# A nanobody against the ribonuclease VapC

The binder covers a patch of the ribonuclease VapC built from helices and adjoining loops. This surface mixes hydrophobic side chains with arginines and an acidic loop.

Target sequence: MAFVVDASIAGAWLLPDEENTTAELAMARMREEDAVAPDLLRHEIRSILLSAEKRERISADFVHSALARFRGLPLHLSGAGDDTEVVRLSRKYRLSAYNAAYLALALLEQLPLATLDRRLAEAARAEGVAVFGLPEHEH

Starting nanobody: QVQLQESGGGLVQAGGSLRLSCAASGSDFDFKYMGWYRQAPGKQRELVAVIFYVFPTYADSVKGRFTISRDNAKNTVYLQMDSLRPEDTAVYYCNALSSGPSYREYWGQGTQVTVSS

The two are predicted to dock like this:
Amino acid sequence: MAFVVDASIAGAWLLPDEENTTAELAMARMREEDAVAPDLLRHEIRSILLSAEKRERISADFVHSALARFRGLPLHLSGAGDDTEVVRLSRKYRLSAYNAAYLALALLEQLPLATLDRRLAEAARAEGVAVFGLPEHEH
Amino acid sequence: QVQLQESGGGLVQAGGSLRLSCAASGSDFDFKYMGWYRQAPGKQRELVAVIFYVFPTYADSVKGRFTISRDNAKNTVYLQMDSLRPEDTAVYYCNALSSGPSYREYWGQGTQVTVSS
């Protein structure tokens, strides 16, 4: 069994000033299940860490060590997604193409999605994708 | 207050082995990572190995020779160093991160490892 991880989850793992129960649950799940993501995750993590450095949340040395820790995670990164699905999802749910790529992968592989992004989570539920990350609304 | 206490350094012949230990005291929280850096004379401090959550990462120069492990019940990280080379001579520092809005990185005092030819 596997699950899709987005940049919001991985960012919460790597940034030292973030604690998030959902991200911790996704990390614990990786002990027994494969974590997958589009290869754009690498670029998003680079952007997240550099932005945090620019805002003085972390040092340049921390950026380098965080990237080393990211490379050590057992993440299965896939190539380019399906343009048709990415465009459809982006238009239907007003998602960025980046967020739509994670959902498109989850749909294609019939996998649950781990995300902290509320709009992406809502879109995933509407498409029938199980979501880790945000509590589902109950009655 | 968290304190990191290293042990296991010393003098060893090339090809030999050492095991470093680093025990954390004064904290009940899990560290996001624990690991080892080293600094040789005249060089920048460099990452040797780290356990991030439960996943290890190694510097290329030590892969296959060094093994990092962690005992969460004891808040202790170990570095098993095999097939030691003179180039491994350095002060080895234990490092840990307690995450959160007021996150803290902790560093040990360092332990000397000297590998003779």

Numbering runs sequentially along each chain and follows no antibody scheme. All structures and outcomes here come from computer prediction, with nothing measured at the bench. Each design mutates the reference, the best nanobody so far. Mutated residues always belong to the binder, and the partners they touch belong to the target.

## Where CDR2 and CDR3 meet the target

The first design changes phenylalanine 52 to glutamine and tyrosine 103 to tryptophan. Phe52 rests against Trp13, Leu14, Arg69 and Leu73, while Tyr103 lies on Pro16 and Asp17 and hydrogen-bonds to the Arg57 backbone. Predicted binding is improved, and this becomes the reference. Gln52 bonds to the Trp13 backbone and touches Met27. Trp103 gives up the hydrogen bond, but its larger ring also reaches Ile58 and Phe62. Either change could explain the gain.

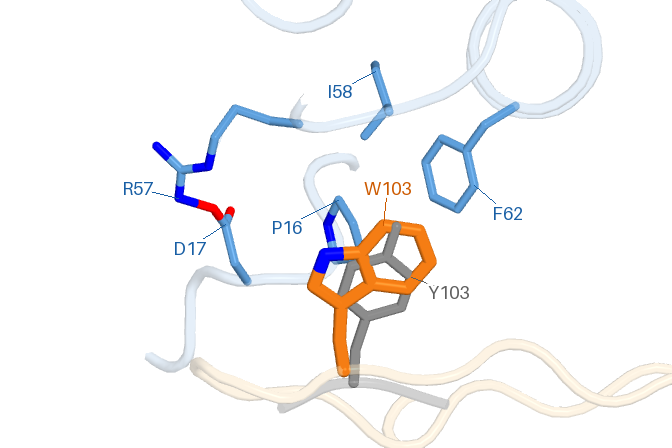
Tyrosine 103 to tryptophan near Pro16, Asp17, Ile58 and Phe62, with the old side chain gray, the new one orange and target residues blue. Each close-up shows one of several predicted models, with close polar atoms joined by dashes; the discussion ignores those that don't recur across predictions.

Next come valine 50 to proline and glutamine 52 to glutamate. Val50 leans on Arg69, and Gln52 bonds to the Trp13 backbone. The design is predicted to bind far worse. Glu52 forms a salt bridge with Arg69 but loses the backbone bond, perhaps because a carboxylate cannot donate one. Pro50 makes no lasting contact and may distort its strand.

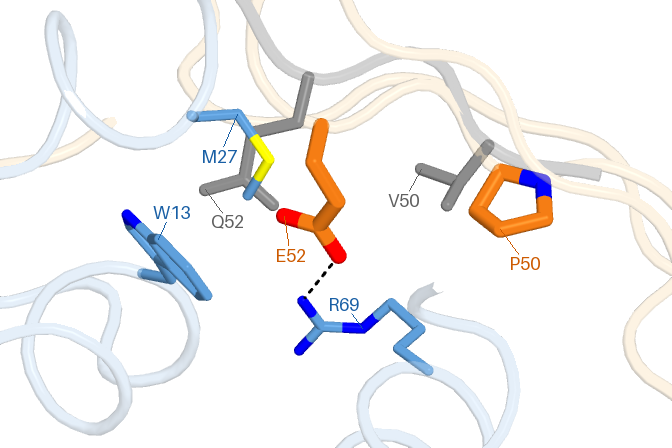
Valine 50 to proline and glutamine 52 to glutamate, with target Trp13, Met27 and Arg69.

Tyrosine 53 to aspartate replaces a ring that lies against Glu24 and Met27. This mutation is expected to help and is carried forward. Asp53 keeps the Met27 contact and adds a salt bridge to Arg31, so charge pairing is the likely benefit.

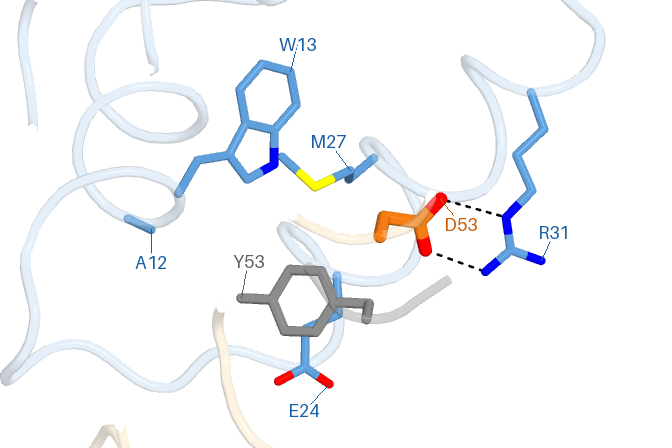
Tyrosine 53 to aspartate, with target Glu24, Met27 and Arg31.

## Around Phe62 and the rim

Leucine 97 to isoleucine reshapes a side chain that touches Pro16. Predicted binding is essentially unchanged, so the reference stays. Ile97 meets Phe62 instead, and the binder's Tyr33 gains bonds to the target backbone while Gln52 loses one to Arg69. These trades may cancel.

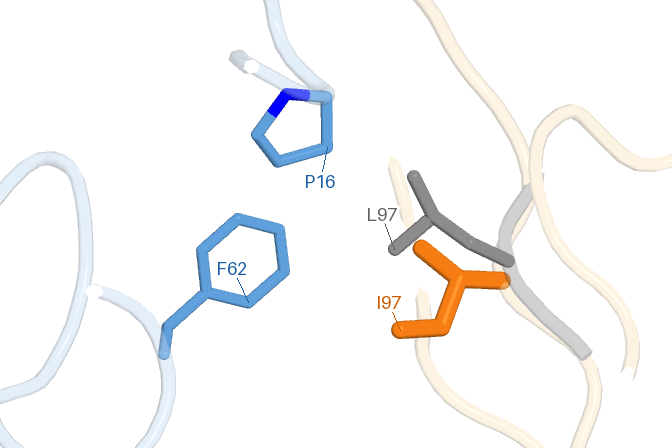
Leucine 97 to isoleucine, with target Pro16 and Phe62.

Aspartate 30 to serine alters a CDR1 residue with no persistent partner. The design performs about like the reference in silico and is not kept. Ser30 also stays clear of the target, which probably explains why the lost charge matters little.

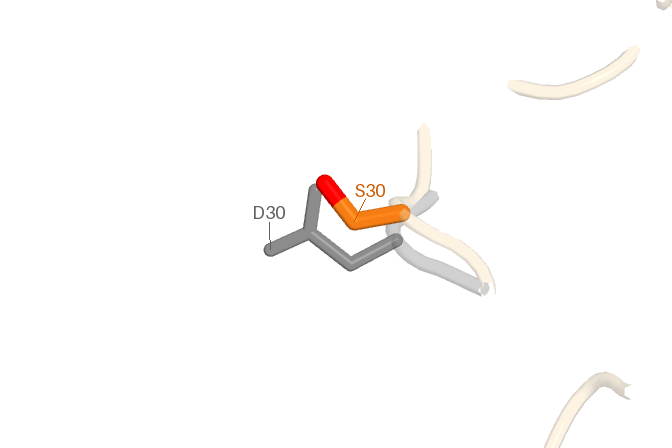
Aspartate 30 to serine, with no target residue close enough to draw.

Another design pairs threonine 57 to serine with serine 99 to glycine. Thr57 sits against Ala68 and Arg69, whereas Ser99 only grazes Pro16, Glu18 and Glu19. Predicted binding holds level, and neither mutation is adopted. Ser57 exchanges packing for a hydrogen bond to the Ala68 backbone, plausibly an even trade, and Gly99 remains marginal.

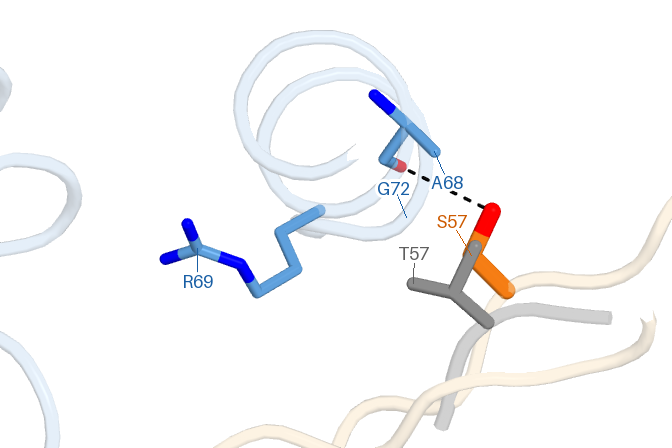
Threonine 57 to serine, with target Ala68, Arg69 and Gly72.

Aspartate 30 to serine and serine 99 to glycine are then combined, one position out of contact and the other skimming the acidic loop. The pair is expected neither to help nor to hurt, leaving the reference in place. Neither replacement gains a real partner.

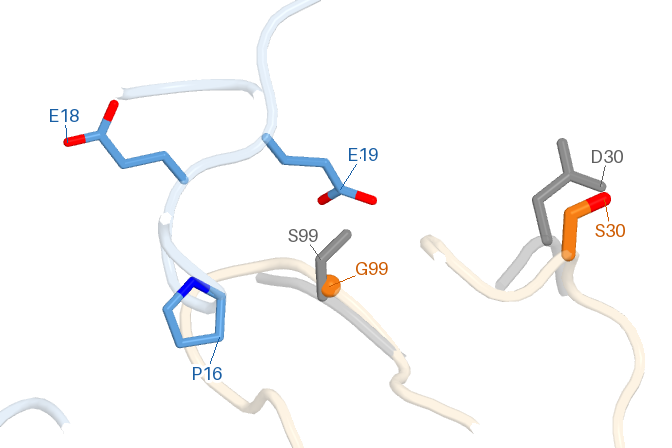
Serine 99 to glycine and aspartate 30 to serine, with target Pro16, Glu18 and Glu19.

Phenylalanine 29 to valine now joins threonine 57 to serine and leucine 97 to isoleucine. Phe29 has no regular target contact, Thr57 touches Ala68 and Arg69, and Leu97 touches Pro16. This design outperforms the reference in silico and replaces it. Ser57 bonds to the Ala68 backbone, Ile97 meets Phe62, Val29 remains out of contact, and the binder's Tyr33 gains backbone bonds to Trp13 and Leu14. Similar contacts appeared earlier without benefit, so they do not explain the gain, and no single mutation can be credited.

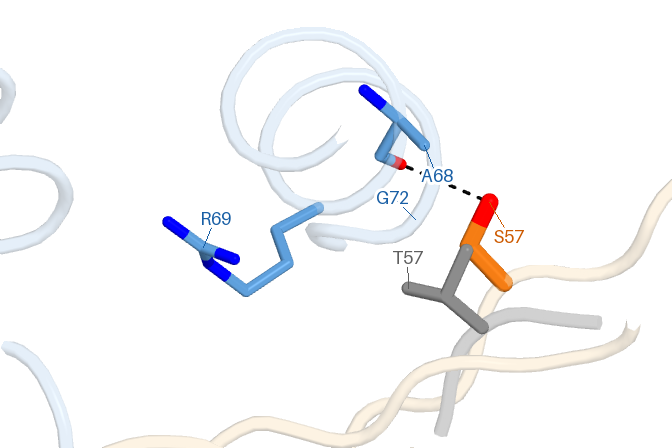
Threonine 57 to serine, with target Ala68, Arg69 and Gly72.

## The surface around Trp13 and Met27

The next mutations are lysine 32 to phenylalanine, glutamine 52 to methionine and aspartate 53 to tryptophan. Lys32 bonds to the backbone of Ala12, Leu15 and Glu18, Gln52 bonds to that of Trp13, and Asp53 pairs with Arg31. Predicted binding is greatly reduced, and no reliable pose emerges. The hydrophobic replacements probably cannot satisfy these polar partners.

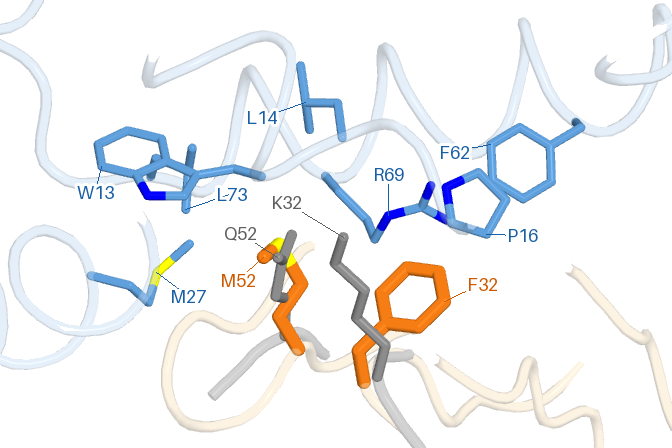
Lysine 32 to phenylalanine and glutamine 52 to methionine, laid onto the earlier pose near target Trp13, Pro16 and Met27.

Glutamine 52 to arginine is tested with phenylalanine 55 to leucine and tryptophan 103 to tyrosine. Gln52 touches Trp13 and Met27, Phe55 nestles among Met27, Met30, Arg31, Leu73 and Pro74, and Trp103 covers Pro16 and Asp17. The trio is expected to hurt badly. Its placement is too uncertain to read contacts from, though a positive charge near Arg69 and reduced hydrophobic bulk are both suspects.

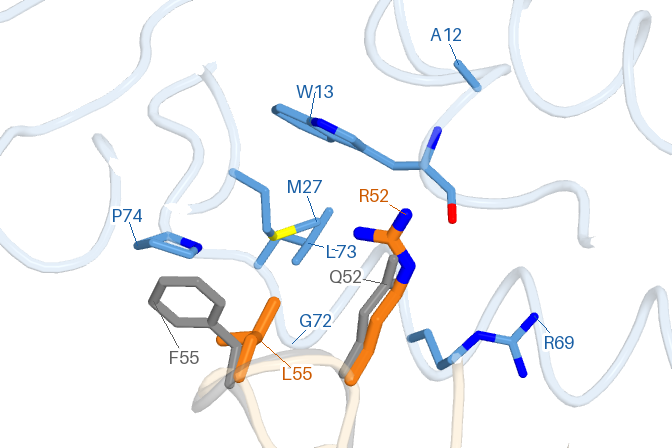
Phenylalanine 55 to leucine and glutamine 52 to arginine, laid onto the earlier pose near target Trp13, Met27, Arg69 and Leu73.

Glutamine 52 to proline and phenylalanine 55 to valine again alter the partner of the Trp13 backbone and the ring beside Met27. This design underperforms by a wide margin in silico. Pro52 touches Met27 but cannot donate a hydrogen bond, and the short Val55 no longer reaches Arg31 or Leu73. Both losses may contribute.

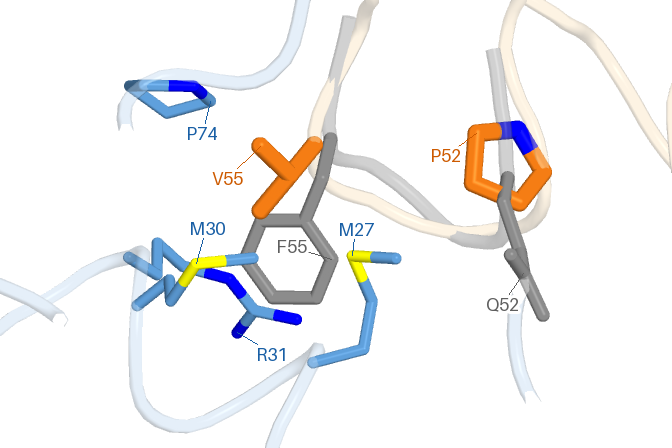
Phenylalanine 55 to valine and glutamine 52 to proline near target Met27, Met30, Arg31 and Pro74, with the old binder laid onto the new pose.

## Arg31 and the Pro16 loop

One design combines aspartate 53 to methionine, glycine 100 to tyrosine and tryptophan 103 to valine. Asp53 pairs with Arg31, Gly100 makes a backbone-to-backbone hydrogen bond with Pro16, and Trp103 rests on Pro16 and Asp17. It is predicted to bind much worse, and its position on the target is unresolved. Lost charge, crowding at position 100 and the missing ring could each be responsible.

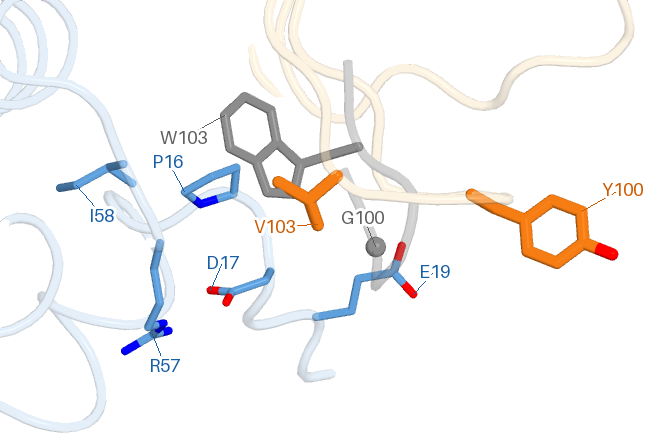
Tryptophan 103 to valine and glycine 100 to tyrosine, with target Pro16, Asp17 and Glu19.

Aspartate 53 to lysine comes with proline 56 to leucine and proline 101 to leucine. Asp53 bridges to Arg31, while the prolines merely brush Gly72 and Glu19, respectively. Predicted binding falls sharply. Lys53 still touches Met27 but loses the salt bridge and may repel Arg31. The leucines make only glancing contact, and removing the prolines may loosen both loops.

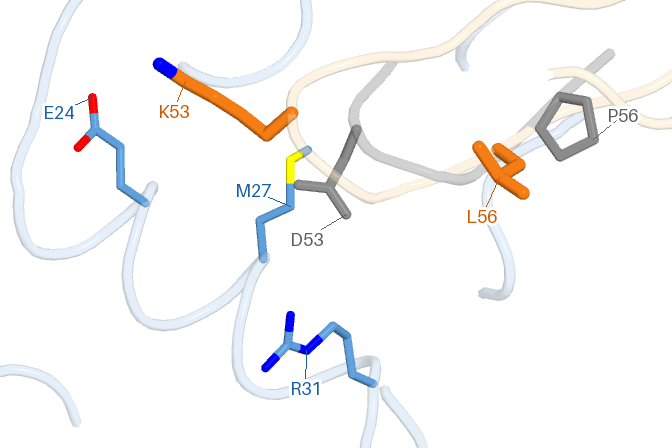
Aspartate 53 to lysine and proline 56 to leucine, with target Glu24, Met27 and Arg31.

Glycine 100 to asparagine changes only the residue whose backbone bonds to Pro16. The design is predicted to bind worse. Asn100 loses that bond and scarcely reaches Glu19, and the binder's Lys32 lets go of Trp13 and Glu18. Glycine probably permits a close approach that a side chain disturbs.

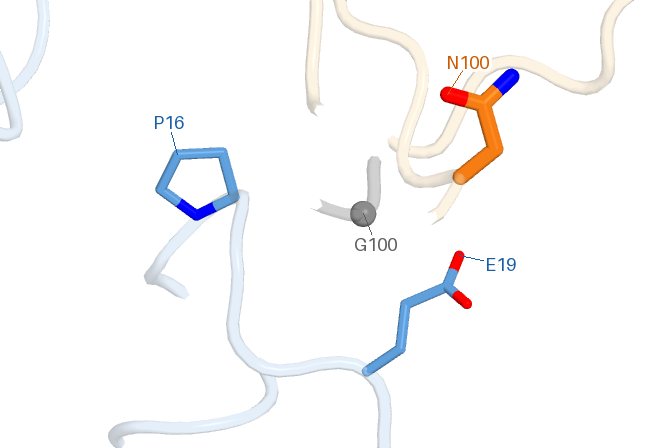
Glycine 100 to asparagine, with target Pro16 and Glu19.

## CDR1 and its neighbours

Tyrosine 33 to glutamine is joined by valine 50 to aspartate and phenylalanine 55 to tyrosine. Tyr33 bonds to the backbone of Trp13, Leu14 and Leu15, and its packing extends to Pro16, Phe62 and Arg69. Val50 touches Ala68 and Arg69, and Phe55 occupies the Met27 patch. The design underperforms heavily in silico. Gln33 retains only a hydrogen bond to Arg69, Asp50 forms a salt bridge with that arginine, and Tyr55 adds backbone bonds to Met27 and Arg31. These polar gains apparently cannot repay the lost contacts.

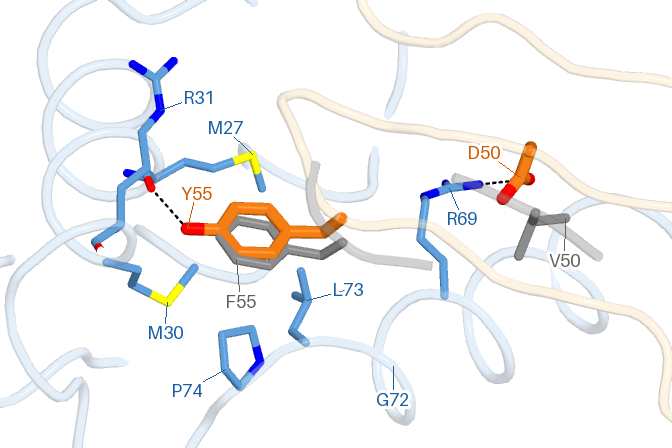
Phenylalanine 55 to tyrosine and valine 50 to aspartate, with target Met27, Arg31, Arg69 and Leu73.

Tyrosine 33 to phenylalanine and glycine 100 to leucine affect residues bonded to the target backbone between Trp13 and Pro16. Predicted binding is reduced. Phe33 keeps much of the packing but, lacking a hydroxyl, forms no hydrogen bonds. Leu100 trades the Pro16 bond for contact with Asp17 and Glu19. Since replacing Gly100 alone is also expected to hurt, the hydroxyl's share is unclear.

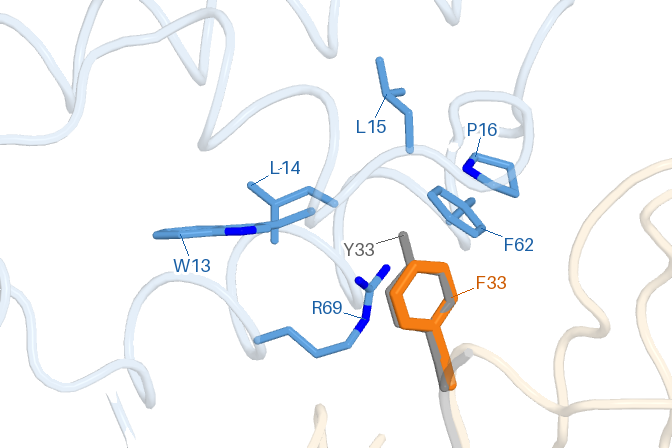
Tyrosine 33 to phenylalanine, with target Trp13, Leu14, Leu15 and Phe62.

Lysine 32 to arginine accompanies phenylalanine 55 to proline. Lys32 lies on Trp13 and bonds to the backbone of Ala12, Leu15 and Glu18, while Phe55 covers the Met27 patch. The pair is expected to hurt severely and yields no trustworthy pose. Arginine's broad tip may fit poorly despite preserving the charge, or proline may leave the patch unfilled.

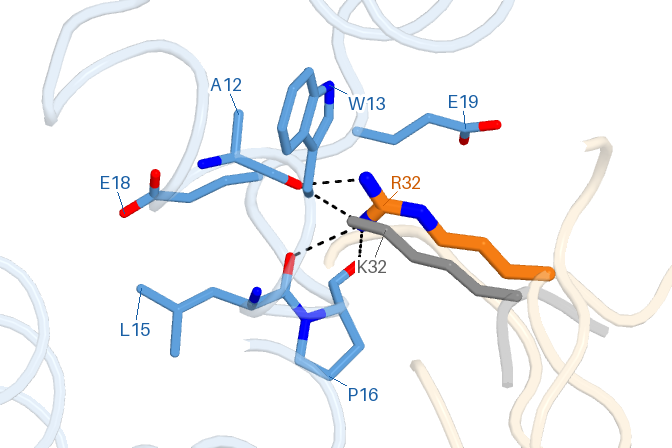
Lysine 32 to arginine, with target Ala12, Trp13, Leu15 and Glu18.

## The interface as a whole

The best design carries Val29, Gln52, Asp53, Ser57, Ile97 and Trp103. It is predicted to bind far better than the starting nanobody, and its interface is modelled with confidence.

Final nanobody: QVQLQESGGGLVQAGGSLRLSCAASGSDVDFKYMGWYRQAPGKQRELVAVIQDVFPSYADSVKGRFTISRDNAKNTVYLQMDSLRPEDTAVYYCNAISSGPSWREYWGQGTQVTVSS

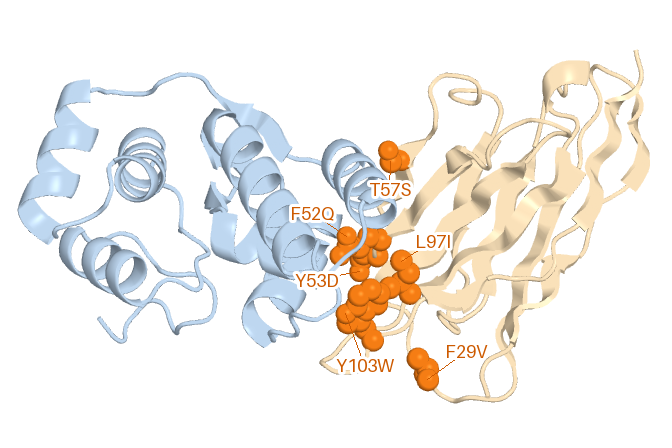
The final complex, with the target pale blue, the binder pale orange and side chains that differ from the start as orange spheres.

The predictions favor a binder that hydrogen-bonds to the target backbone from Ala12 to Glu18, using lysine at 32, tyrosine at 33, glutamine at 52 and the backbone of glycine at 100. They also favor an acid at 53 facing Arg31, phenylalanine at 55 on the Met27 patch, tryptophan at 103 over Pro16, and aliphatic side chains at 50 and 97. Single mutations support Asp53 and Gly100 most directly, while the other preferences rest mainly on contacts and combined changes. Binder positions 30 and 99 tolerate the smaller residues tried.

Designs fare worse in the predictions when they put a side chain at 100, remove the acid at 53, shrink the ring at 55 or introduce proline into these CDR2 contacts. Both designs with a new salt bridge to Arg69 also underperform in silico, which argues against pursuing that charge at the cost of packing and backbone bonds.